How do you get a small protein to hold on to a surface that mixes positive charges, negative charges and oily side chains, much of it laid out along loops? Hydrophobic groups need covering, while polar groups need partners to replace the water they lose. That is our problem on elongation factor P hydroxylase, from Gammaproteobacteria. Every structure and outcome here is what a structure prediction model expects, not a measurement, and real binding may differ.

Here is the target: MSHAYQDLIKIFNDTFFAEYNTKLELGNDEPIYLPADDAVPYHRIVFARGFYASAMHEIAHWCVAGPQRRLLEDFGYWYEPDGRTEQVQAEFEKVEIRPQAYEWILSLSAGFPFTVSCDNLNGDFEPDRLAFMAKVHQEVVRIFEQGIPPRVEQLSQALREFYQVPELQLCQFEVK

And here is the starting binder: NLQEVIQFAAMIKSMKDQYKQLMKELAEAGASEKELKKVKKEFKRVMMVLLYQLDQMDEAVENQ

Here is the predicted structure of the unmutated complex.
């Protein structure tokens, strides 16, 4: 089955609009999360550039966001490789591990390939990518042991039903 | 507690509003696109850290 972002929009909105007053929509150049206001009385997850992976990435960050964060306008996440100091890379990794573990679960629930989004120090991209993916994998293991969080589980079930994907097994999550 | 989380979220919103005003003023003062991108990049990094902290605080309240 092909992966059209329009299907993901419908699945997300059908799953969450009634309970969370939140819709997924395509934007232009930059992703953003916009809380409800007088003009648009529902929250919007705006992804950029019409990529299925970009939409999934923004959804995963929304699934991490708690009630108070969901009341705030937030820059969306889209990744571009750039050089960062080791300290800035550590800050990025701390923030990104859980959202990308959710993204991996959701991507496999749709039968869609997952690739980590990471920054690296100039010049040594490949070893940093695998090390980061291993950290994300450890988080997936923890999630399976402790229980998949409710919003992730709800969307996983809806995705698997639409794409005809069986229940996920931990062995399907491979660091490559 | 919940009041501390709400106050922290309000501080973050105030910082975002101040950032938007600063960017407007810099553009009106003739700042280059490169200069504006630098300010935006640093602000995004700060917000990334603060929103992560907000979620940790939200999680702690939820677990009480």
């Amino acid at each position: 089955m092909s992966h059209a972002y329009q299907d993901l929009i419908k699945i997300f909105n059908d799953t969450f609009f009634a309970e969370y007053n939140t819709k997924l929509e395509l934007g232009n150049d930059e992703p953003i999360y916009l809380p409800a206001d007088d003009a648009v009385p529902y929250h919007r997850i705006v992804f950029a550039r019409g990529f299925y992976a970009s939409a999934m990435h923004e959804i995963a960050h929304w699934c991490v966001a708690g009630p108070q964060r969901r009341l705030l306008e937030d820059f969306g996440y889209w990744y571009e490789p750039d050089g960062r100091t080791e300290q800035v890379q550590a800050e990025f990794e701390k923030v990104e591990i859980r959202p990308q573990a959710y993204e991996w679960i959701l991507s496999l629930s749709a039968g869609f390939p997952f690739t980590v989004s990471c920054d690296n120090l100039n010049g040594d991209f490949e070893p940093d990518r695998l090390a980061f993916m291993a950290k994300v994998h450890q988080e997936v293991v923890r999630i399976f042991e402790q229980g998949i969080p409710p919003r992730v589980e709800q969307l996983s079930q809806a995705l698997r039903e639409f794409y005809q994907v069986p229940e996920l097994q931990l062995c399907q999550f491979e660091v490559k | 507690n919940l009041q501390e989380v709400i106050q922290f979220a309000a501080m973050i919103k105030s910082m975002k509003d101040q950032y938007k005003q600063l960017m407007k003023e810099l553009a009106e003062a003739g700042a280059s696109e490169k200069e504006l991108k630098k300010v935006k990049k640093e602000f995004k990094r700060v917000m990334m850290v603060l929103l992560y902290q907000l979620d940790q605080m939200d999680e702690a309240v939820e677990n009480q």

The binder has 64 residues and meets the target with two helices. Helix 1 lies against the stretch from target Gln68 to Phe75. Helix 2 crosses that same region and extends to the target helix bearing Val88 to Arg98. All edits are in the binder, and each design is built on and compared with the best so far, which we call the working design.

## Design 1: positions 5, 45 and 51

We begin with Val5→Thr, Arg45→Tyr and Leu51→Phe, and the result ranks better than the start. On helix 1, Thr5 touches target Gln68 just as valine did. On helix 2, Tyr45 gives up a salt bridge to target Glu91 but still rests against it and Val88. The larger Phe51 keeps leucine's contacts with target Arg69 and Asp74 and adds Leu72. Extra hydrophobic cover may help, but we cannot divide the credit. All three edits enter the working design.

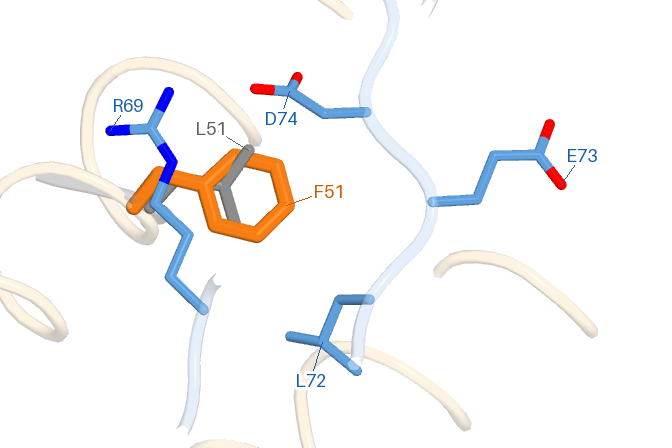
Leu51→Phe beside target Arg69, Leu72, Glu73 and Asp74, with the old side chain in gray, the new one in orange and target residues in blue. Dashes in these pictures mark polar contacts in a single prediction; the description keeps to bonds found in a majority of the models.

## Design 2: position 47

Met47→Ala leaves the ranking about where it was. This helix 2 methionine only grazes target Phe75, and alanine makes no lasting contact, so there is apparently little to lose. We keep Met47.

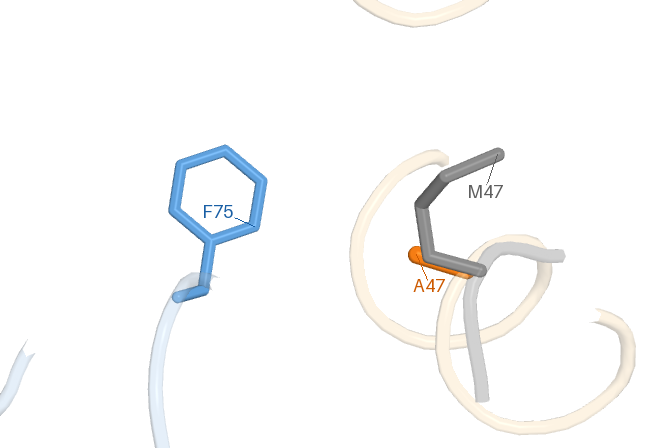
Met47→Ala near target Phe75.

## Design 3: positions 41, 51 and 58

Together, Lys41→Gln, Phe51→Tyr and Asp58→Ser are predicted to impair binding. Position 41 is marginal before and after. Tyr51 keeps the ring's contacts and adds a hydrogen bond to the backbone of target Glu73. Near the end of helix 2, Asp58 lies along target Gly66, Pro67 and Gln68, hydrogen-bonding to the Gln68 backbone; the shorter serine loses that bond and only brushes the segment. Any of these edits could contribute, and none is kept.

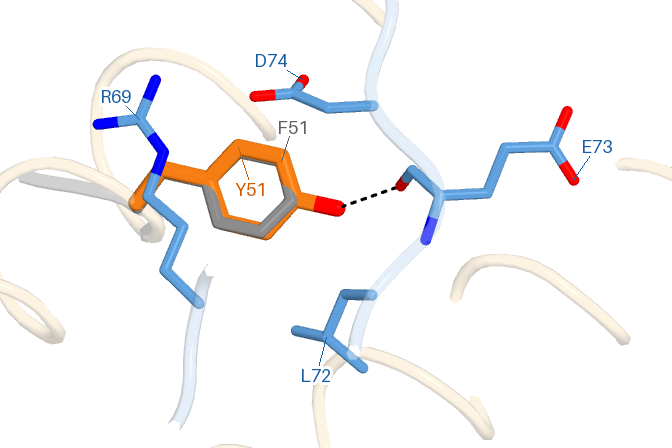
Phe51→Tyr with target Arg69, Leu72, Glu73 and Asp74.

## Design 4: positions 2, 41 and 58

With Leu2→Phe, Lys41→Glu and Asp58→Ser, predicted affinity is essentially unchanged. Position 2 just skims target Gln68 with either side chain. Glu41 and Ser58 have no stable partners, while binder Lys16 gains a salt bridge to target Glu73, which may compensate. Since Ser58 is tolerated here, be careful about blaming it alone for design 3. The working design stands.

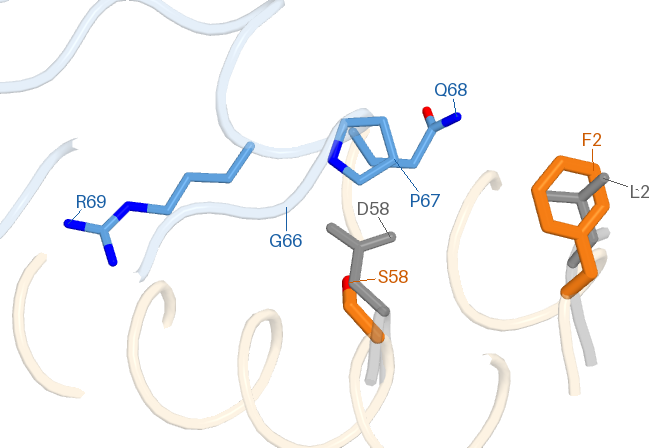
Asp58→Ser and Leu2→Phe beside target Gly66, Pro67, Gln68 and Arg69.

## Design 5: position 55

Asp55→Phe ranks far worse. On helix 2, Asp55 forms a salt bridge with target Arg69. Phenylalanine leaves that arginine and leans on target Val64 and Arg98 instead. The likely lesson is that a bulky, uncharged ring cannot replace a well-placed carboxylate, even when it finds contacts of its own. Asp55 stays.

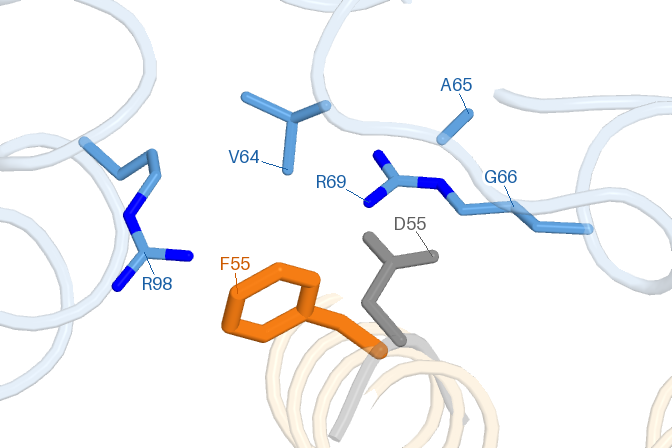
Asp55→Phe among target Val64, Arg69 and Arg98.

## Design 6: position 16

For Lys16→Ile, predicted affinity is higher. On helix 1, the lysine rests against target Glu73. Isoleucine keeps that contact and also reaches target Phe75, which binder Lys20 now touches too. A branched hydrocarbon plausibly makes a better neighbour for that aromatic ring than a flexible, charged chain. Ile16 joins the working design.

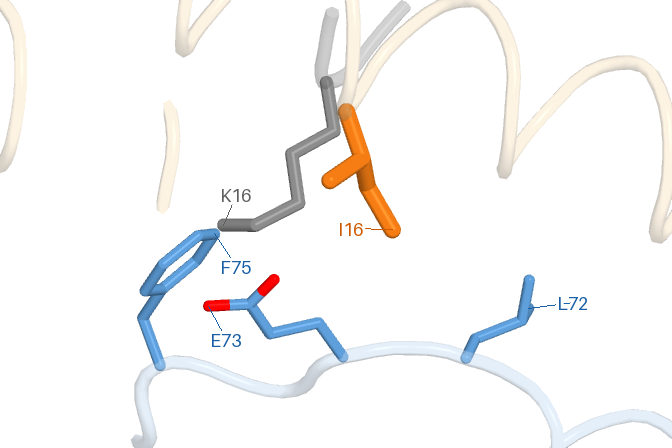
Lys16→Ile next to target Leu72, Glu73 and Phe75.

## Design 7: positions 38, 52 and 55

The combination of Lys38→Gly, Tyr52→Met and Asp55→Glu ranks worse. Position 38 is off the interface, though glycine generally destabilizes a helix. Met52 holds target Val95 but loses tyrosine's contact with Lys94. Glu55 preserves a hydrogen bond to the backbone of target Gly66, yet the salt bridge with Arg69 disappears. So the same charge on a longer arm need not find the same partner. That echoes design 5, although the other edits may share the cost. We discard all three.

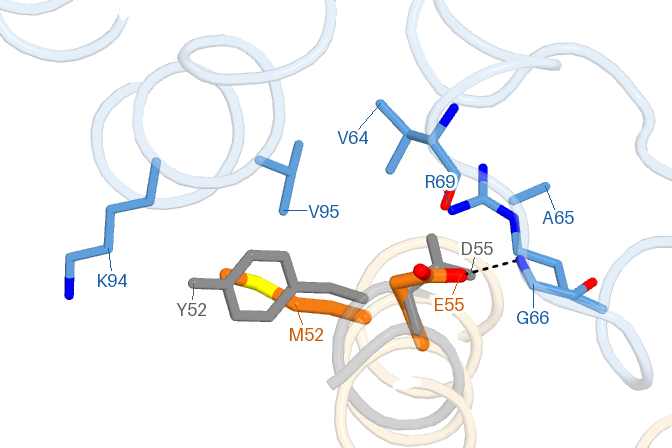
Asp55→Glu and Tyr52→Met with target Gly66, Arg69, Lys94 and Val95.

## Design 8: position 58

Asp58→Glu is predicted to improve binding. Glutamate still lies along target Gly66, Pro67 and Gln68, but now hydrogen-bonds to the backbone of Arg69 as well as Gln68. One more methylene seems to bring the carboxylate within better reach of those backbone NH groups. The gain comes despite losses elsewhere, including the bond from binder Asp55 to target Gly66. We carry Glu58 forward.

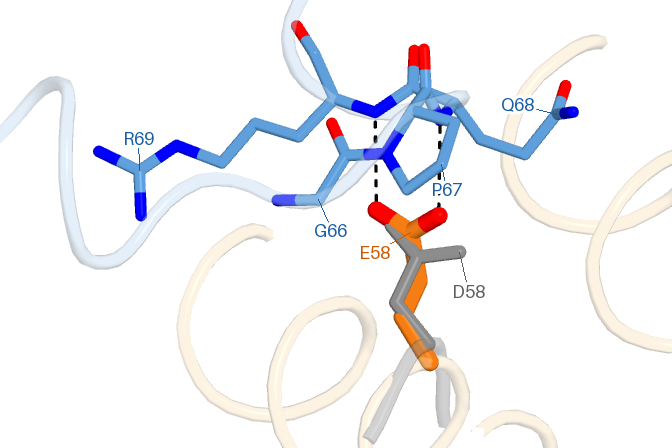
Asp58→Glu along target Gly66, Pro67, Gln68 and Arg69.

## Design 9: position 45

Tyr45→Lys makes no appreciable difference to the ranking. By now the tyrosine rests only on target Val88, and lysine settles on no partner at all. That contact appears dispensable. The working design retains Tyr45.

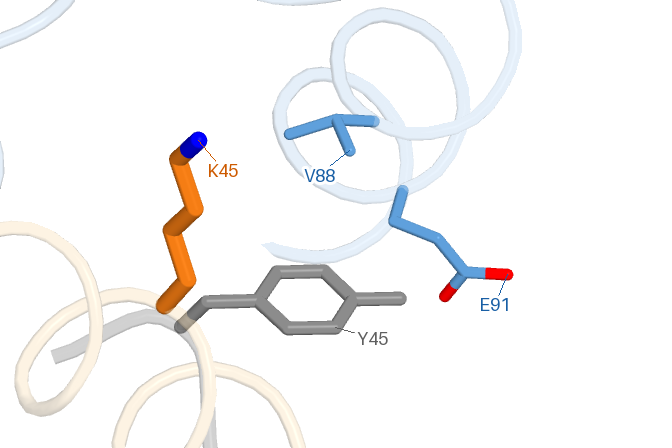
Tyr45→Lys near target Val88 and Glu91.

## Design 10: positions 40, 58 and 59

Predicted affinity is lower with Lys40→Arg, Glu58→Lys and Glu59→Ile. Arg40 maintains the salt bridge to target Glu30. Lys58, however, loses the backbone hydrogen bonds and brings a positive charge close to target Arg151. Ile59 still touches target Arg98 but cannot pair with its charge as glutamate did. Removing these acids from a region rich in arginine probably explains the drop, though their effects are not separated. None is adopted.

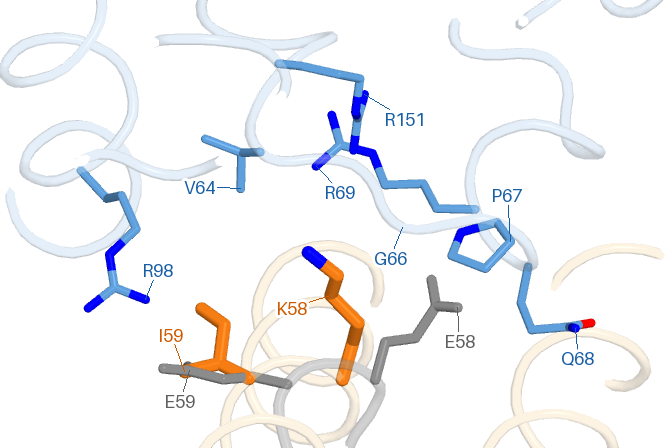
Glu58→Lys and Glu59→Ile with target Gly66, Gln68, Arg69, Arg98 and Arg151.

## Design 11: position 51

Phe51→Asn ranks about the same as the working design. The small amide stays against target Arg69 and lets go of Leu72 and Asp74. So the ring's broader coverage seems unnecessary here, which cautions us against crediting it for design 1. Phe51 remains.

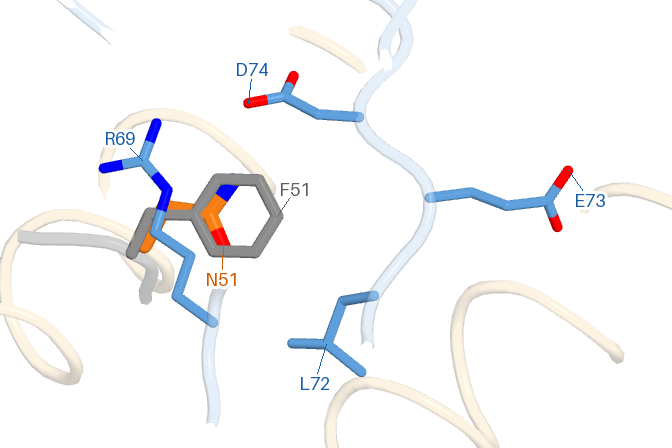
Phe51→Asn beside target Arg69, Leu72 and Asp74.

## Design 12: positions 41, 45 and 48

Lys41→Arg, Tyr45→Arg and Met48→Arg leave predicted affinity roughly level. Lys41 has by now acquired a salt bridge to target Glu80 and a hydrogen bond to the Gly83 backbone; arginine trades these for contact with Pro81. Arg45 leaves target Val88 and merely grazes Glu80. Met48 nestles among target Tyr77, Glu91, Phe92 and Val95, whereas Arg48 only brushes Trp78. The contacts do not explain why so much loss costs so little. We keep the working design.

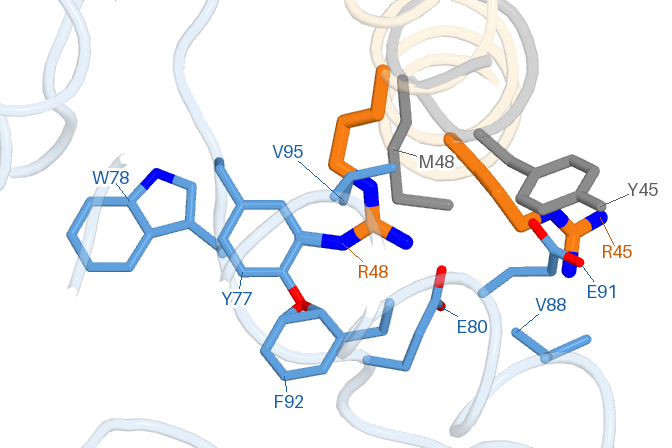
Met48→Arg and Tyr45→Arg near target Tyr77, Trp78, Glu80, Val88, Phe92 and Val95.

## Design 13: position 16

Ile16→Leu has little predicted effect on binding. Leucine exchanges target Glu73 for Leu72 and keeps Phe75. Alongside design 6, this suggests that a hydrophobic side chain against Phe75 matters more than exactly where it branches. We stay with Ile16.

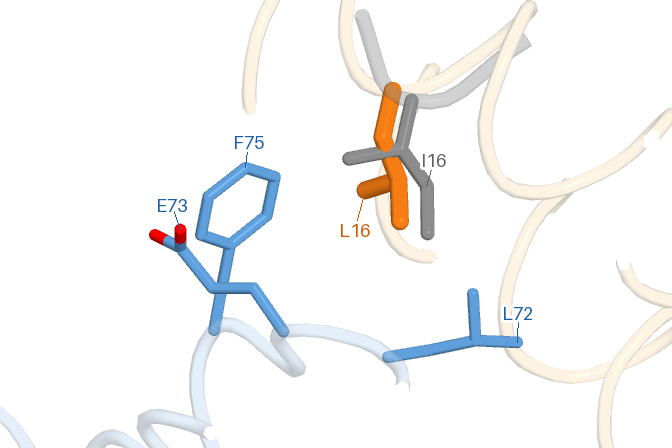
Ile16→Leu with target Leu72, Glu73 and Phe75.

## Design 14: position 47

Met47→Ala, now in the updated working design, again ranks about the same. Neither side chain holds any persistent contact with the target, consistent with a position outside the interface. Met47 is left in place.

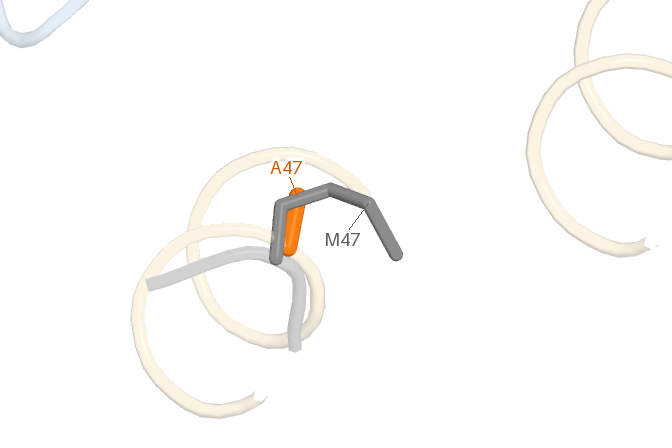
Met47→Ala, with no target residue close enough to be drawn.

## Design 15: positions 40, 51 and 58

Lys40→Phe, Phe51→Leu and Glu58→Asp give a design that ranks worse. Phe40 abandons the salt bridge with target Glu30 and touches Phe75 instead. Leu51 no longer reaches target Leu72, and Asp58 loses the hydrogen bond to the Arg69 backbone. Undoing design 8 is a reasonable suspect, especially as position 51 tolerates asparagine, but the lost salt bridge could also count. The edits are dropped.

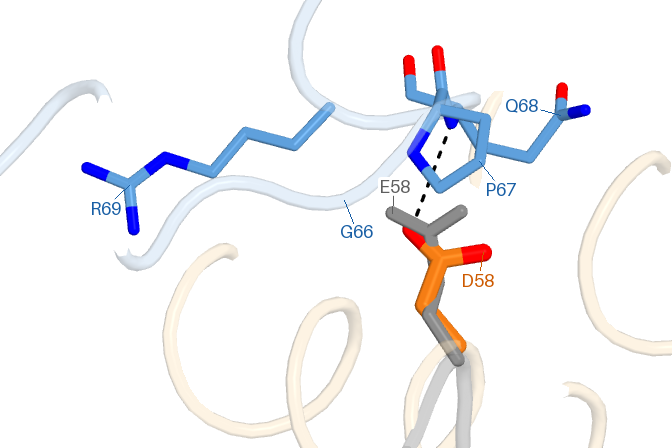
Glu58→Asp beside target Gly66, Pro67, Gln68 and Arg69.

## Design 16: position 44

The ranking holds roughly steady with Lys44→Thr. From helix 2, lysine stretches across target Phe75 and Tyr77 and hydrogen-bonds to the Tyr79 backbone. Threonine only skims target Gly76 and Tyr77. Meanwhile binder Tyr45 and Val49 gain contact with target Glu91, perhaps offsetting the loss. Lys44 is retained.

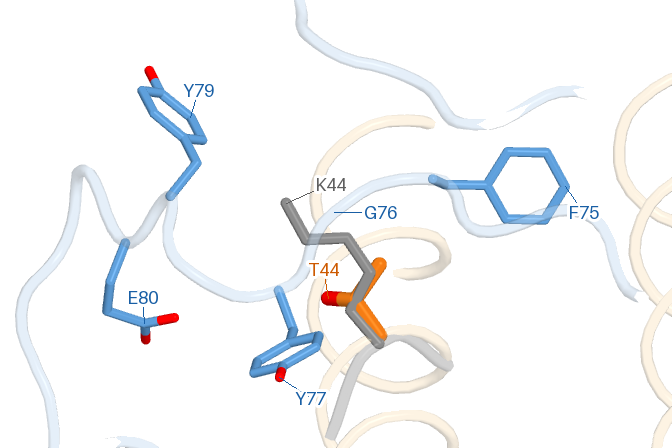
Lys44→Thr along target Phe75, Gly76, Tyr77 and Tyr79.

## Design 17: positions 41, 44 and 54

Lys41→Phe, Lys44→Phe and Leu54→Ala are together predicted to impair binding. Both new rings find target Trp78, but the lysines' salt bridge to target Glu80 and hydrogen bonds to the Gly83 and Tyr79 backbones are gone. Alanine also gives up Leu54's contacts with target Gln68 and Arg69. Each lysine has been replaced before without a clear penalty, so the cause may be the added bulk, the missing leucine, or the combination. None is kept.

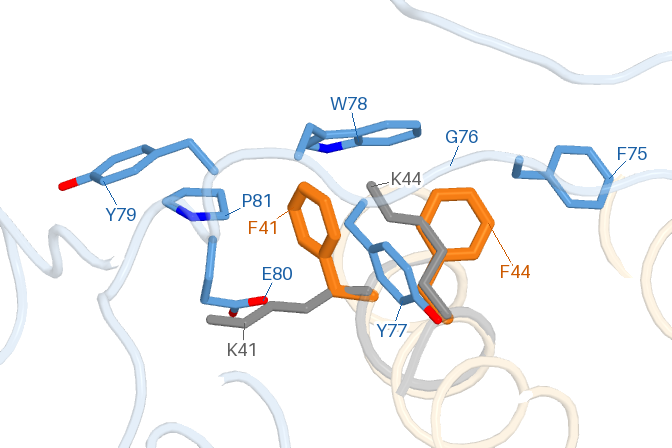
Lys44→Phe and Lys41→Phe near target Phe75, Trp78, Tyr79, Glu80 and Pro81.

## What this target wants

The best overall is design 8, carrying Val5→Thr, Lys16→Ile, Arg45→Tyr, Leu51→Phe and Asp58→Glu. It ranks far better than the start, and its interface is predicted with confidence.

Its sequence is: NLQETIQFAAMIKSMIDQYKQLMKELAEAGASEKELKKVKKEFKYVMMVLFYQLDQMEEAVENQ

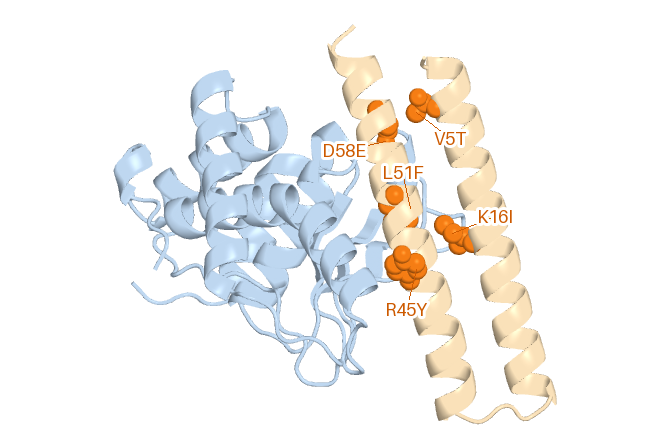
The whole final complex, with the target in pale blue, the binder in pale orange and side chains that differ from the start as orange spheres.

The predictions favor precisely placed acids near the end of binder helix 2: aspartate at 55 to pair with target Arg69, and glutamate at 58 to reach the backbone of target Gln68 and Arg69. On helix 1, they favor isoleucine or leucine at 16, against target Phe75, which binder Tyr19 and Phe43 also contact.

Binder Lys40 and Glu59 pair with target Glu30 and Arg98, while Tyr52 and Leu54 supply close contact. Designs that remove these interactions rank worse, but always with other edits, so preserving them is a precaution. Positions 44, 45, 47 and 51 each accept a substitution with little predicted change, and even the well-surrounded Met48 can be replaced in one combination.

Above all, the predictions argue against an aromatic ring at 55. More tentatively, they discourage glutamate at 55, a positive charge at 58, and trading the binder's charged partners for hydrophobic bulk.